Student: The target is a DUF1828 domain-containing protein from Secundilactobacillus.

Target sequence: MENLNARRDNIADNWLKFIGNNSSFIVVSENKLRVNTPFSDSFGDQISLMILLNDNVYTVTDQGYTLWNLQTHGVNLPDKKSQDFKNLTSILNKSNAELTDNNEVQVKGNQDELPQIINDLAQTLILISGLIYLA

Starting binder: MYENELDLGPDGAHLGRVVTEQDRRQAFLVLIRTGRRYRLTLDQAREAMRFPEEVPEIIRRAAR

Predicted structure:
């Protein structure tokens, strides 16, 4: 009946509309933008990021939420000799994300890099939150 | 017990600290400038950690 050549454009448009409809970008202040992504972490929580702008440098951060939630679920991240911490470090080393002294997982970049940064950081947070399954 | 500093509210004018006492299943928000403390449930602490800019509303509900 209908083949995928005839359906391809509608499928692609619907997927892109779904991504757009399940994302929101909310200006919090002149230098802060909330990004609610359509992705969920391993806790089932919608992944939400803050974009901070300072001097044309953008920082995209989870503001410490993922590590906070892991710790409240018993994952032993303060012990740097633990397997949990070693697994966290392995995930971070395979990503462009850094872990700050305030336990924020973040990536810095310019405006043109933001779509890739948002997508990649969300994937990194999915992996990091997945540590709950290894504990 | 865990402590996390948050940049509170949409204007960014205030820093807060969420202190989480997992063993007692409770948390507190401490305003760094004044030392004022607000008791939070763990659900409220999660909300504060996910959306620090909404903390003024969270405090208003907790003070009720």
């Amino acid at each position: 009946m209908e083949n995928l050549n005839a359906r391809r454009d509608n499928i692609a448009d619907n997927w892109l509309k779904f991504i757009g409809n399940n994302s929101s970008f909310i200006v919090v202040s002149e230098n802060k933008l909330r990004v609610n992504t359509p992705f969920s972490d391993s806790f089932g929580d919608q992944i939400s990021l803050m974009i901070l702008l300072n001097d044309n440098v953008y920082t995209v951060t989870d503001q410490g939420y993922t590590l906070w939630n892991l710790q409240t679920h018993g994952v032993n991240l303060p012990d740097k000799k633990s397997q949990d911490f070693k697994n966290l470090t392995s995930i971070l080393n395979k990503s462009n994300a850094e872990l700050t002294d305030n336990n924020e997982v973040q990536v810095k970049g310019n405006q043109d890099e933001l779509p890739q940064i948002i997508n990649d950081l969300a994937q990194t947070l999915i992996l990091i939150s997945g540590l709950i399954y290894l504990a | 017990m865990y402590e996390n500093e948050l940049d509170l509210g949409p204007d960014g004018a205030h820093l807060g600290r969420v202190v989480t006492e997992q063993d007692r299943r409770q948390a507190f928000l401490v305003l760094i400038r004044t030392g004022r403390r607000y008791r939070l449930t763990l659900d409220q602490a999660r909300e504060a950690m996910r959306f620090p800019e909404e903390v003024p509303e969270i405090i208003r509900r907790a003070a009720r």

All structures here are computed, and each mutation's effect is inferred from those predictions rather than measured.

What happens with phenylalanine in place of the binder's Tyr2?

Tutor: The predicted effect is positive, and this mutant becomes the reference. On the binder's first strand, tyrosine rests against the target's Gln71 and Thr72. Phenylalanine keeps both contacts and adds Trp68, suggesting that this helical patch suits a ring without a polar hydroxyl.

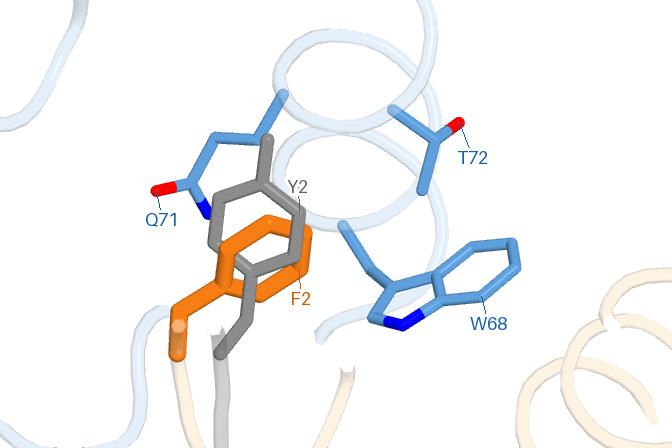
Phenylalanine in place of Tyr2 near the target's Trp68, Gln71 and Thr72, with the old side chain gray, the new one orange and target residues blue. In every panel, a dashed line is a polar contact in that particular model; only those that persist from model to model count as bonds in the text.

Student: And proline in place of the binder's Gly12?

Tutor: The modelled interaction gets much weaker, so glycine stays. This loop residue only grazes the target's Lys32, and with proline the binder has no reliable placement. Proline restricts the backbone, which may disturb the loop in this sequence.

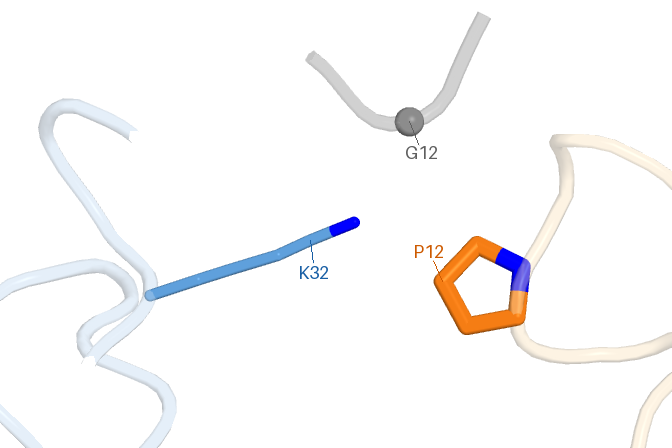
Proline in place of Gly12 near the target's Lys32, with the mutant overlaid on the reference pose.

Student: What about leucine in place of Thr20, on the binder's second strand?

Tutor: Here the predicted effect is negative, and the reference stands. Threonine hydrogen-bonds to the target's Trp68, whereas leucine can only lean on Thr72. The binder's Gln22 also loses its bond to the backbone of that threonine. A new bond from binder Asn4 to the backbone of target Asn102 apparently fails to compensate.

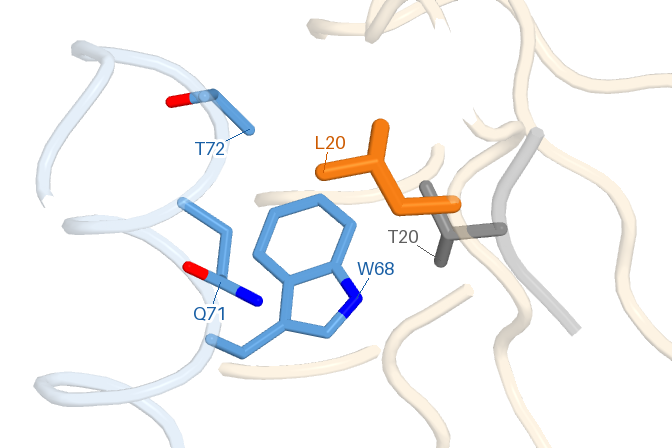
Leucine in place of Thr20, beside the target's Trp68, Gln71 and Thr72.

Student: Suppose the binder takes arginine in place of Glu3, glutamine in place of Asn4, proline in place of Gly12 and leucine in place of Thr20.

Tutor: The modelled interaction gets stronger, and all four enter the reference. Glu3 has no lasting contact, but Arg3 bonds through its backbone to the target's Asn103. Where Asn4 only brushes the surface, Gln4 hydrogen-bonds to the target's Asn103 side chain and the backbones of Gln63 and Asn102. Binder Phe2 trades target Thr72 for Leu67 and Asn103.

Pro12 and Leu20 hardly engage the target, and each is unfavorable alone. The first strand's new bonds are a plausible explanation, though this mutant cannot apportion credit.

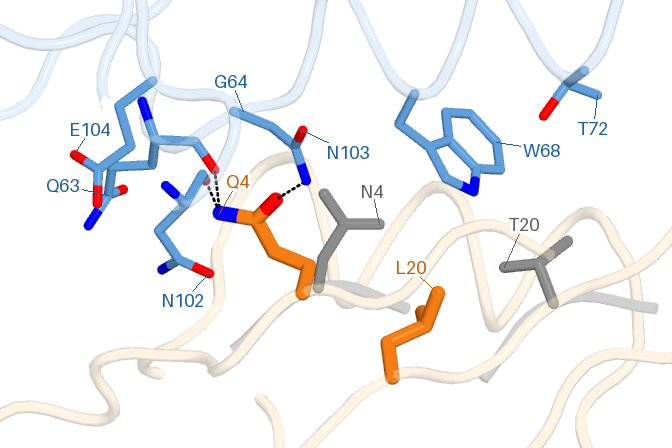
Glutamine in place of Asn4 and leucine in place of Thr20, with target residues including Gln63, Trp68, Asn102 and Asn103.

Student: How does tyrosine in place of the binder's Phe2 fare now?

Tutor: It weakens the modelled interaction, so phenylalanine remains. Tyrosine hydrogen-bonds to the target's Asn103 and Gly64 backbone but gives up Leu67, and binder Arg3 and Gln4 both lose their bonds to Asn103. The hydroxyl seems to compete with its neighbors, so a new hydrogen bond need not be a net gain.

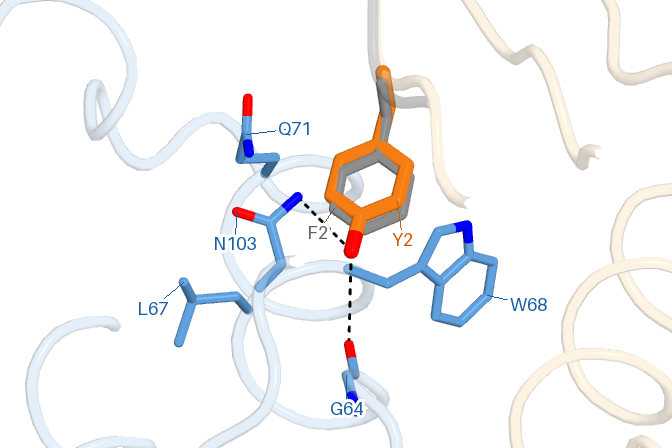
Tyrosine in place of Phe2, among the target's Gly64, Leu67, Trp68, Gln71 and Asn103.

Student: What if the binder has serine in place of Phe2, isoleucine in place of Asp7 and phenylalanine in place of Ala45?

Tutor: The predicted effect is strongly negative, and none is kept. No dependable complex emerges. Serine removes the ring lying against the target's Leu67 and Trp68, isoleucine cannot form Asp7's salt bridge to target Lys32, and phenylalanine adds bulk beside Trp68. Any of these could contribute.

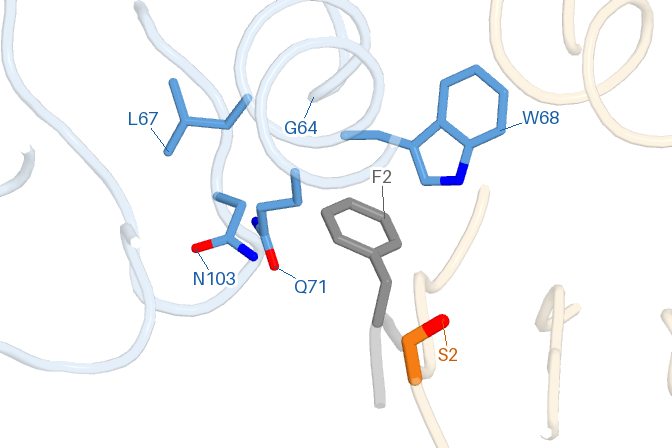
Serine in place of Phe2, with the target's Gly64, Leu67, Trp68, Gln71 and Asn103.

Student: And alanine in place of Gln4, asparagine in place of Glu5, phenylalanine in place of Leu20 and alanine in place of Phe51, all in the binder?

Tutor: Together they make the modelled interaction far weaker, and the reference is unchanged. The binder's position becomes uncertain. The alanines remove Gln4's hydrogen-bonding amide and the Phe51 ring that meets the target's Arg34 and Ser48. Those are likely costs, but the four effects cannot be separated.

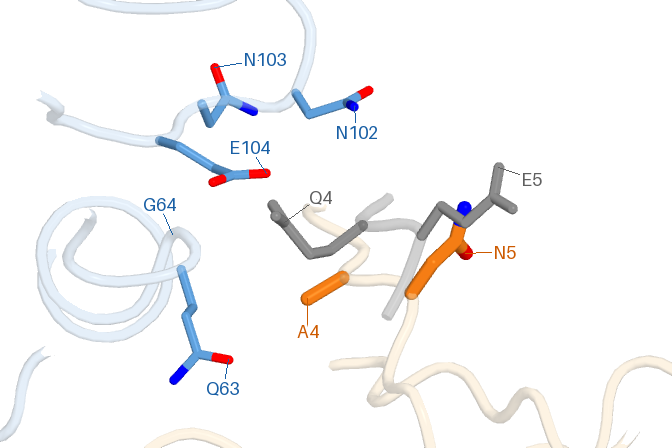
Alanine in place of Gln4 and asparagine in place of Glu5, near the target's Gln63, Asn102 and Asn103.

Student: What does aspartate in place of the binder's Arg3 do?

Tutor: Its predicted effect is negative, so arginine stays. Both make the same backbone bond to the target's Asn103, so the contacts don't explain the difference. Charge might matter, or aspartate's lower preference for strands.

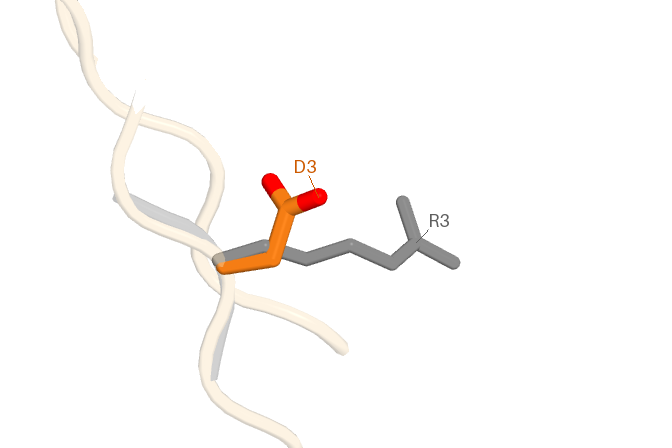
Aspartate in place of Arg3, with no target residue near enough to be drawn.

Student: What about isoleucine in place of the binder's Glu5, asparagine in place of Arg50 and methionine in place of Phe51?

Tutor: The modelled interaction weakens sharply, and these are dropped. Ile5 preserves the backbone bond to the target's Asn102. Arg50, on the binder's first helix, bonds to target Arg34 and Gln46, while the shorter asparagine loses both and bonds to Gln63 instead. Met51 retains target Arg34 but not Ser48, and binder Pro10 leaves target Val28 and Ser29. These losses may add up.

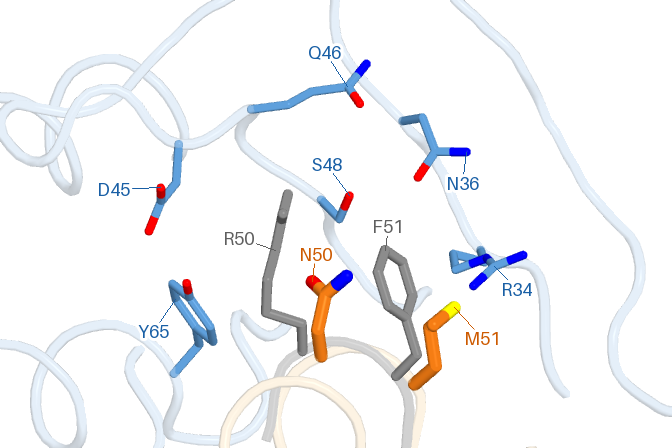
Asparagine in place of Arg50 and methionine in place of Phe51, with target residues including Arg34, Gln46, Ser48 and Tyr65.

Student: And asparagine in place of the binder's Gln4, alone?

Tutor: That has a negative predicted effect, so glutamine stays. Asparagine still bonds to the backbones of the target's Gln63 and Asn102, but loses the bond to Asn103 and the snug fit against Asn102. Binder Gln22 also loses a bond to target Thr72. This single mutation shows that position 4 matters, probably because glutamine's extra carbon extends its amide's reach.

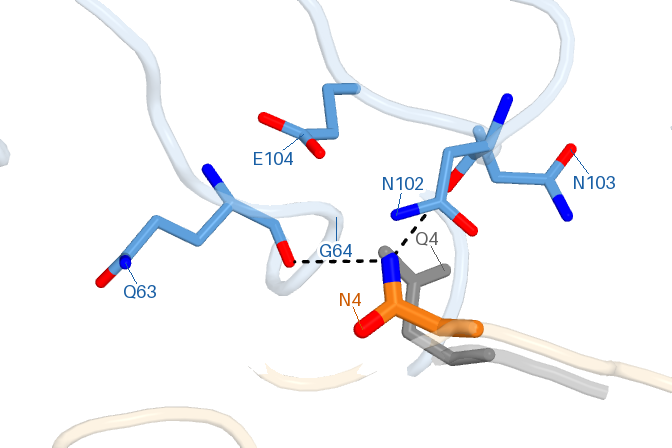
Asparagine in place of Gln4, beside the target's Gln63, Asn102 and Asn103.

Student: Suppose the binder gets phenylalanine in place of Leu20, alanine in place of Gln22 and histidine in place of Met49.

Tutor: The modelled interaction is much weaker, and none carries forward. There is no trustworthy pose to inspect. In the reference, Leu20 skims the target's Trp68, Gln22 hydrogen-bonds to Trp68 and Thr72, and Met49 nestles against Gly64, Tyr65 and Trp68. Alanine cannot make those bonds, and rigid rings may fit poorly around the tryptophan.

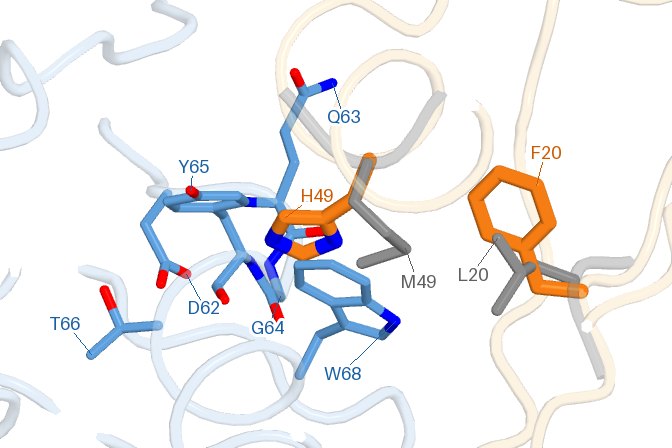
Histidine in place of Met49 and phenylalanine in place of Leu20, overlaid on the reference pose near the target's Gly64, Tyr65 and Trp68.

Student: How about glutamine in place of the binder's Glu5, leucine in place of Pro10 and valine in place of Ile58?

Tutor: The predicted effect is positive, making this the reference. Gln5 keeps the backbone bond to the target's Asn102. Leu10, in a loop, touches target Ser29 but lacks proline's contact with Val28, and position 58 has no lasting target contact either way. The contacts don't account for the gain.

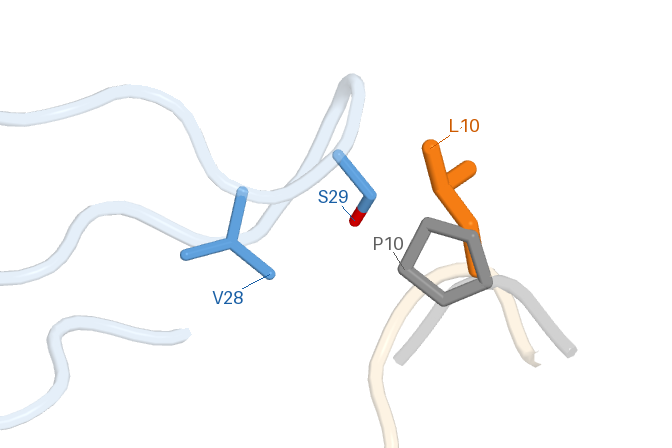
Leucine in place of Pro10, near the target's Val28 and Ser29.

Student: What comes of valine in place of the binder's Phe2, serine in place of Gly9, lysine in place of Met49 and arginine in place of Glu53?

Tutor: A large negative effect is predicted, so the reference holds. The binder finds no settled position. Valine shrinks one hydrophobic contact with the target's Trp68, and lysine brings charge to another. Arginine puts a positive charge where Glu53 forms a salt bridge with target Arg34. All are plausible causes, and serine's share is unknown.

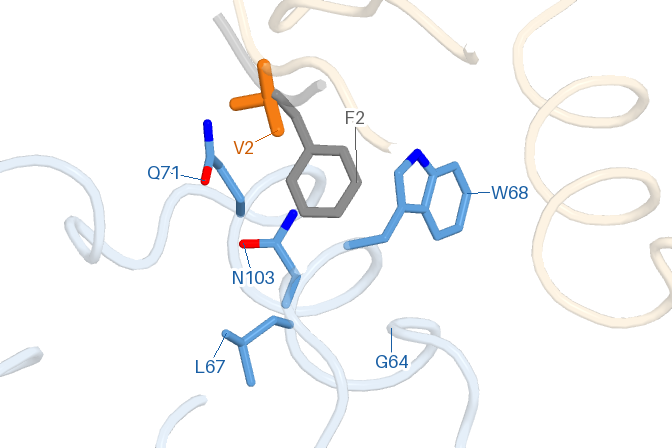
Valine in place of Phe2, overlaid on the reference pose near the target's Leu67, Trp68, Gln71 and Asn103.

Student: And leucine in place of the binder's Phe2, asparagine in place of Leu10, isoleucine in place of Phe51 and aspartate in place of Glu53?

Tutor: The modelled interaction gets far weaker, and all are discarded. With no credible pose, the cause is uncertain. Both aromatic rings go, Leu10's contact with the target's Ser29 is at risk, and aspartate may be too short to reach target Arg34. Preserving hydrophobicity or charge may not suffice when shape changes.

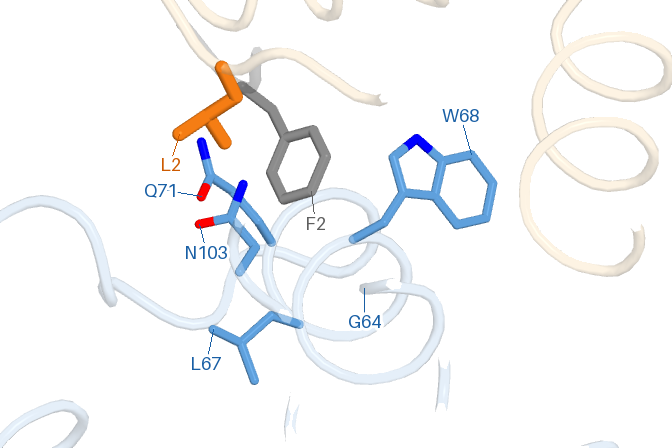
Leucine in place of Phe2, overlaid on the reference pose near the target's Leu67, Trp68, Gln71 and Asn103.

Student: What about methionine in place of the binder's Gln5?

Tutor: The predicted effect is about neutral, and glutamine is retained. Both bond to the target's Asn102 through the binder's backbone, which probably explains the tolerance.

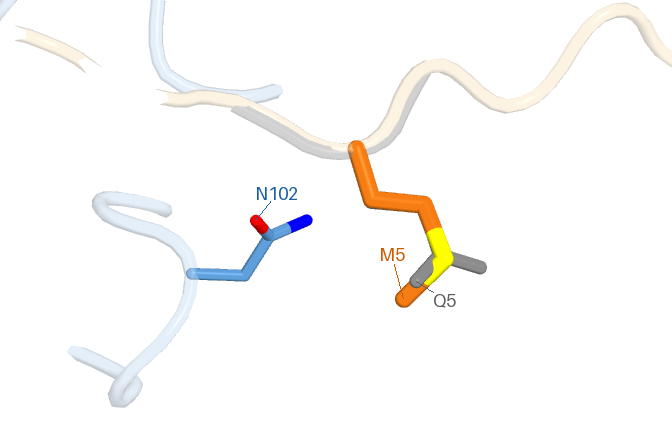
Methionine in place of Gln5, beside the target's Asn102.

Student: And lysine in place of the binder's Gln4, arginine in place of Gln5 and isoleucine in place of Leu40?

Tutor: This mutant's modelled interaction is much weaker, so it is set aside. Lys4 gains a salt bridge with the target's Glu104 but loses glutamine's hydrogen bonds. The backbone bonds from binder positions 3 and 5 vanish too, as does Phe2's contact with target Leu67. Position 40 has no steady contact before or after. The salt bridge seems a poor trade for that network.

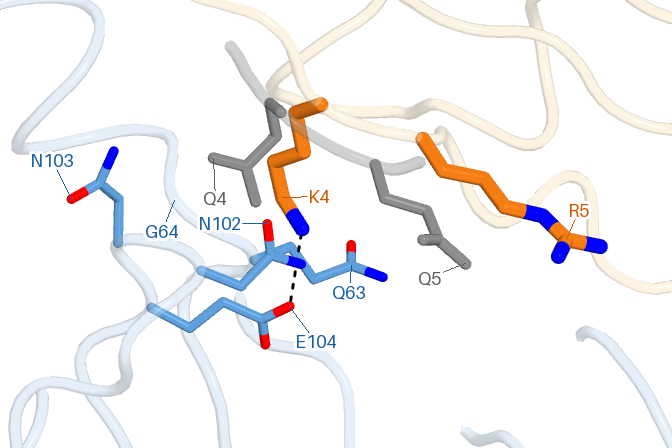
Lysine in place of Gln4 and arginine in place of Gln5, near the target's Gln63, Asn102, Asn103 and Glu104.

Student: Which design comes out best overall?

Tutor: The current reference, with Phe2, Arg3, Gln4, Gln5, Leu10, Pro12, Leu20 and Val58. Its modelled interaction is far stronger than the starting binder's, and its interface is predicted with confidence.

Final binder: MFRQQLDLGLDPAHLGRVVLEQDRRQAFLVLIRTGRRYRLTLDQAREAMRFPEEVPEVIRRAAR

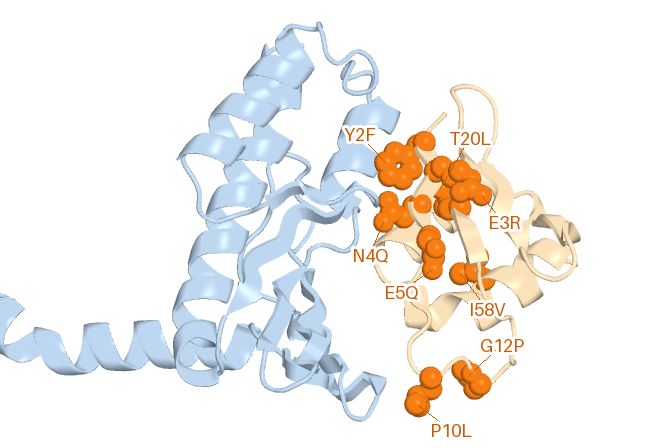
The final complex, with the target pale blue, the binder pale orange and side chains that differ from the start as orange spheres.

Student: What does this target want from a binder?

Tutor: The predictions favor a first strand hydrogen-bonded to the target's Asn102 and Asn103. Single mutations support phenylalanine over tyrosine at binder position 2, against target Leu67 and Trp68, arginine over aspartate at 3, and glutamine over asparagine at 4. Position 5 binds through its backbone in the model and accepts glutamine or methionine.

Other preferences are less certain, resting on contacts and combined mutations. Around the target's Tyr65 and Trp68, the predictions favor the binder's hydrophobic Met49 and hydrogen-bonding Gln22. Near target Arg34 they favor the long Arg50, aromatic Phe51 and acidic Glu53, with acidic Asp7 facing target Lys32. They disfavor combinations that strip the aromatic rings or shorten these polar side chains, and new polar contacts that displace the first strand's hydrogen bonds.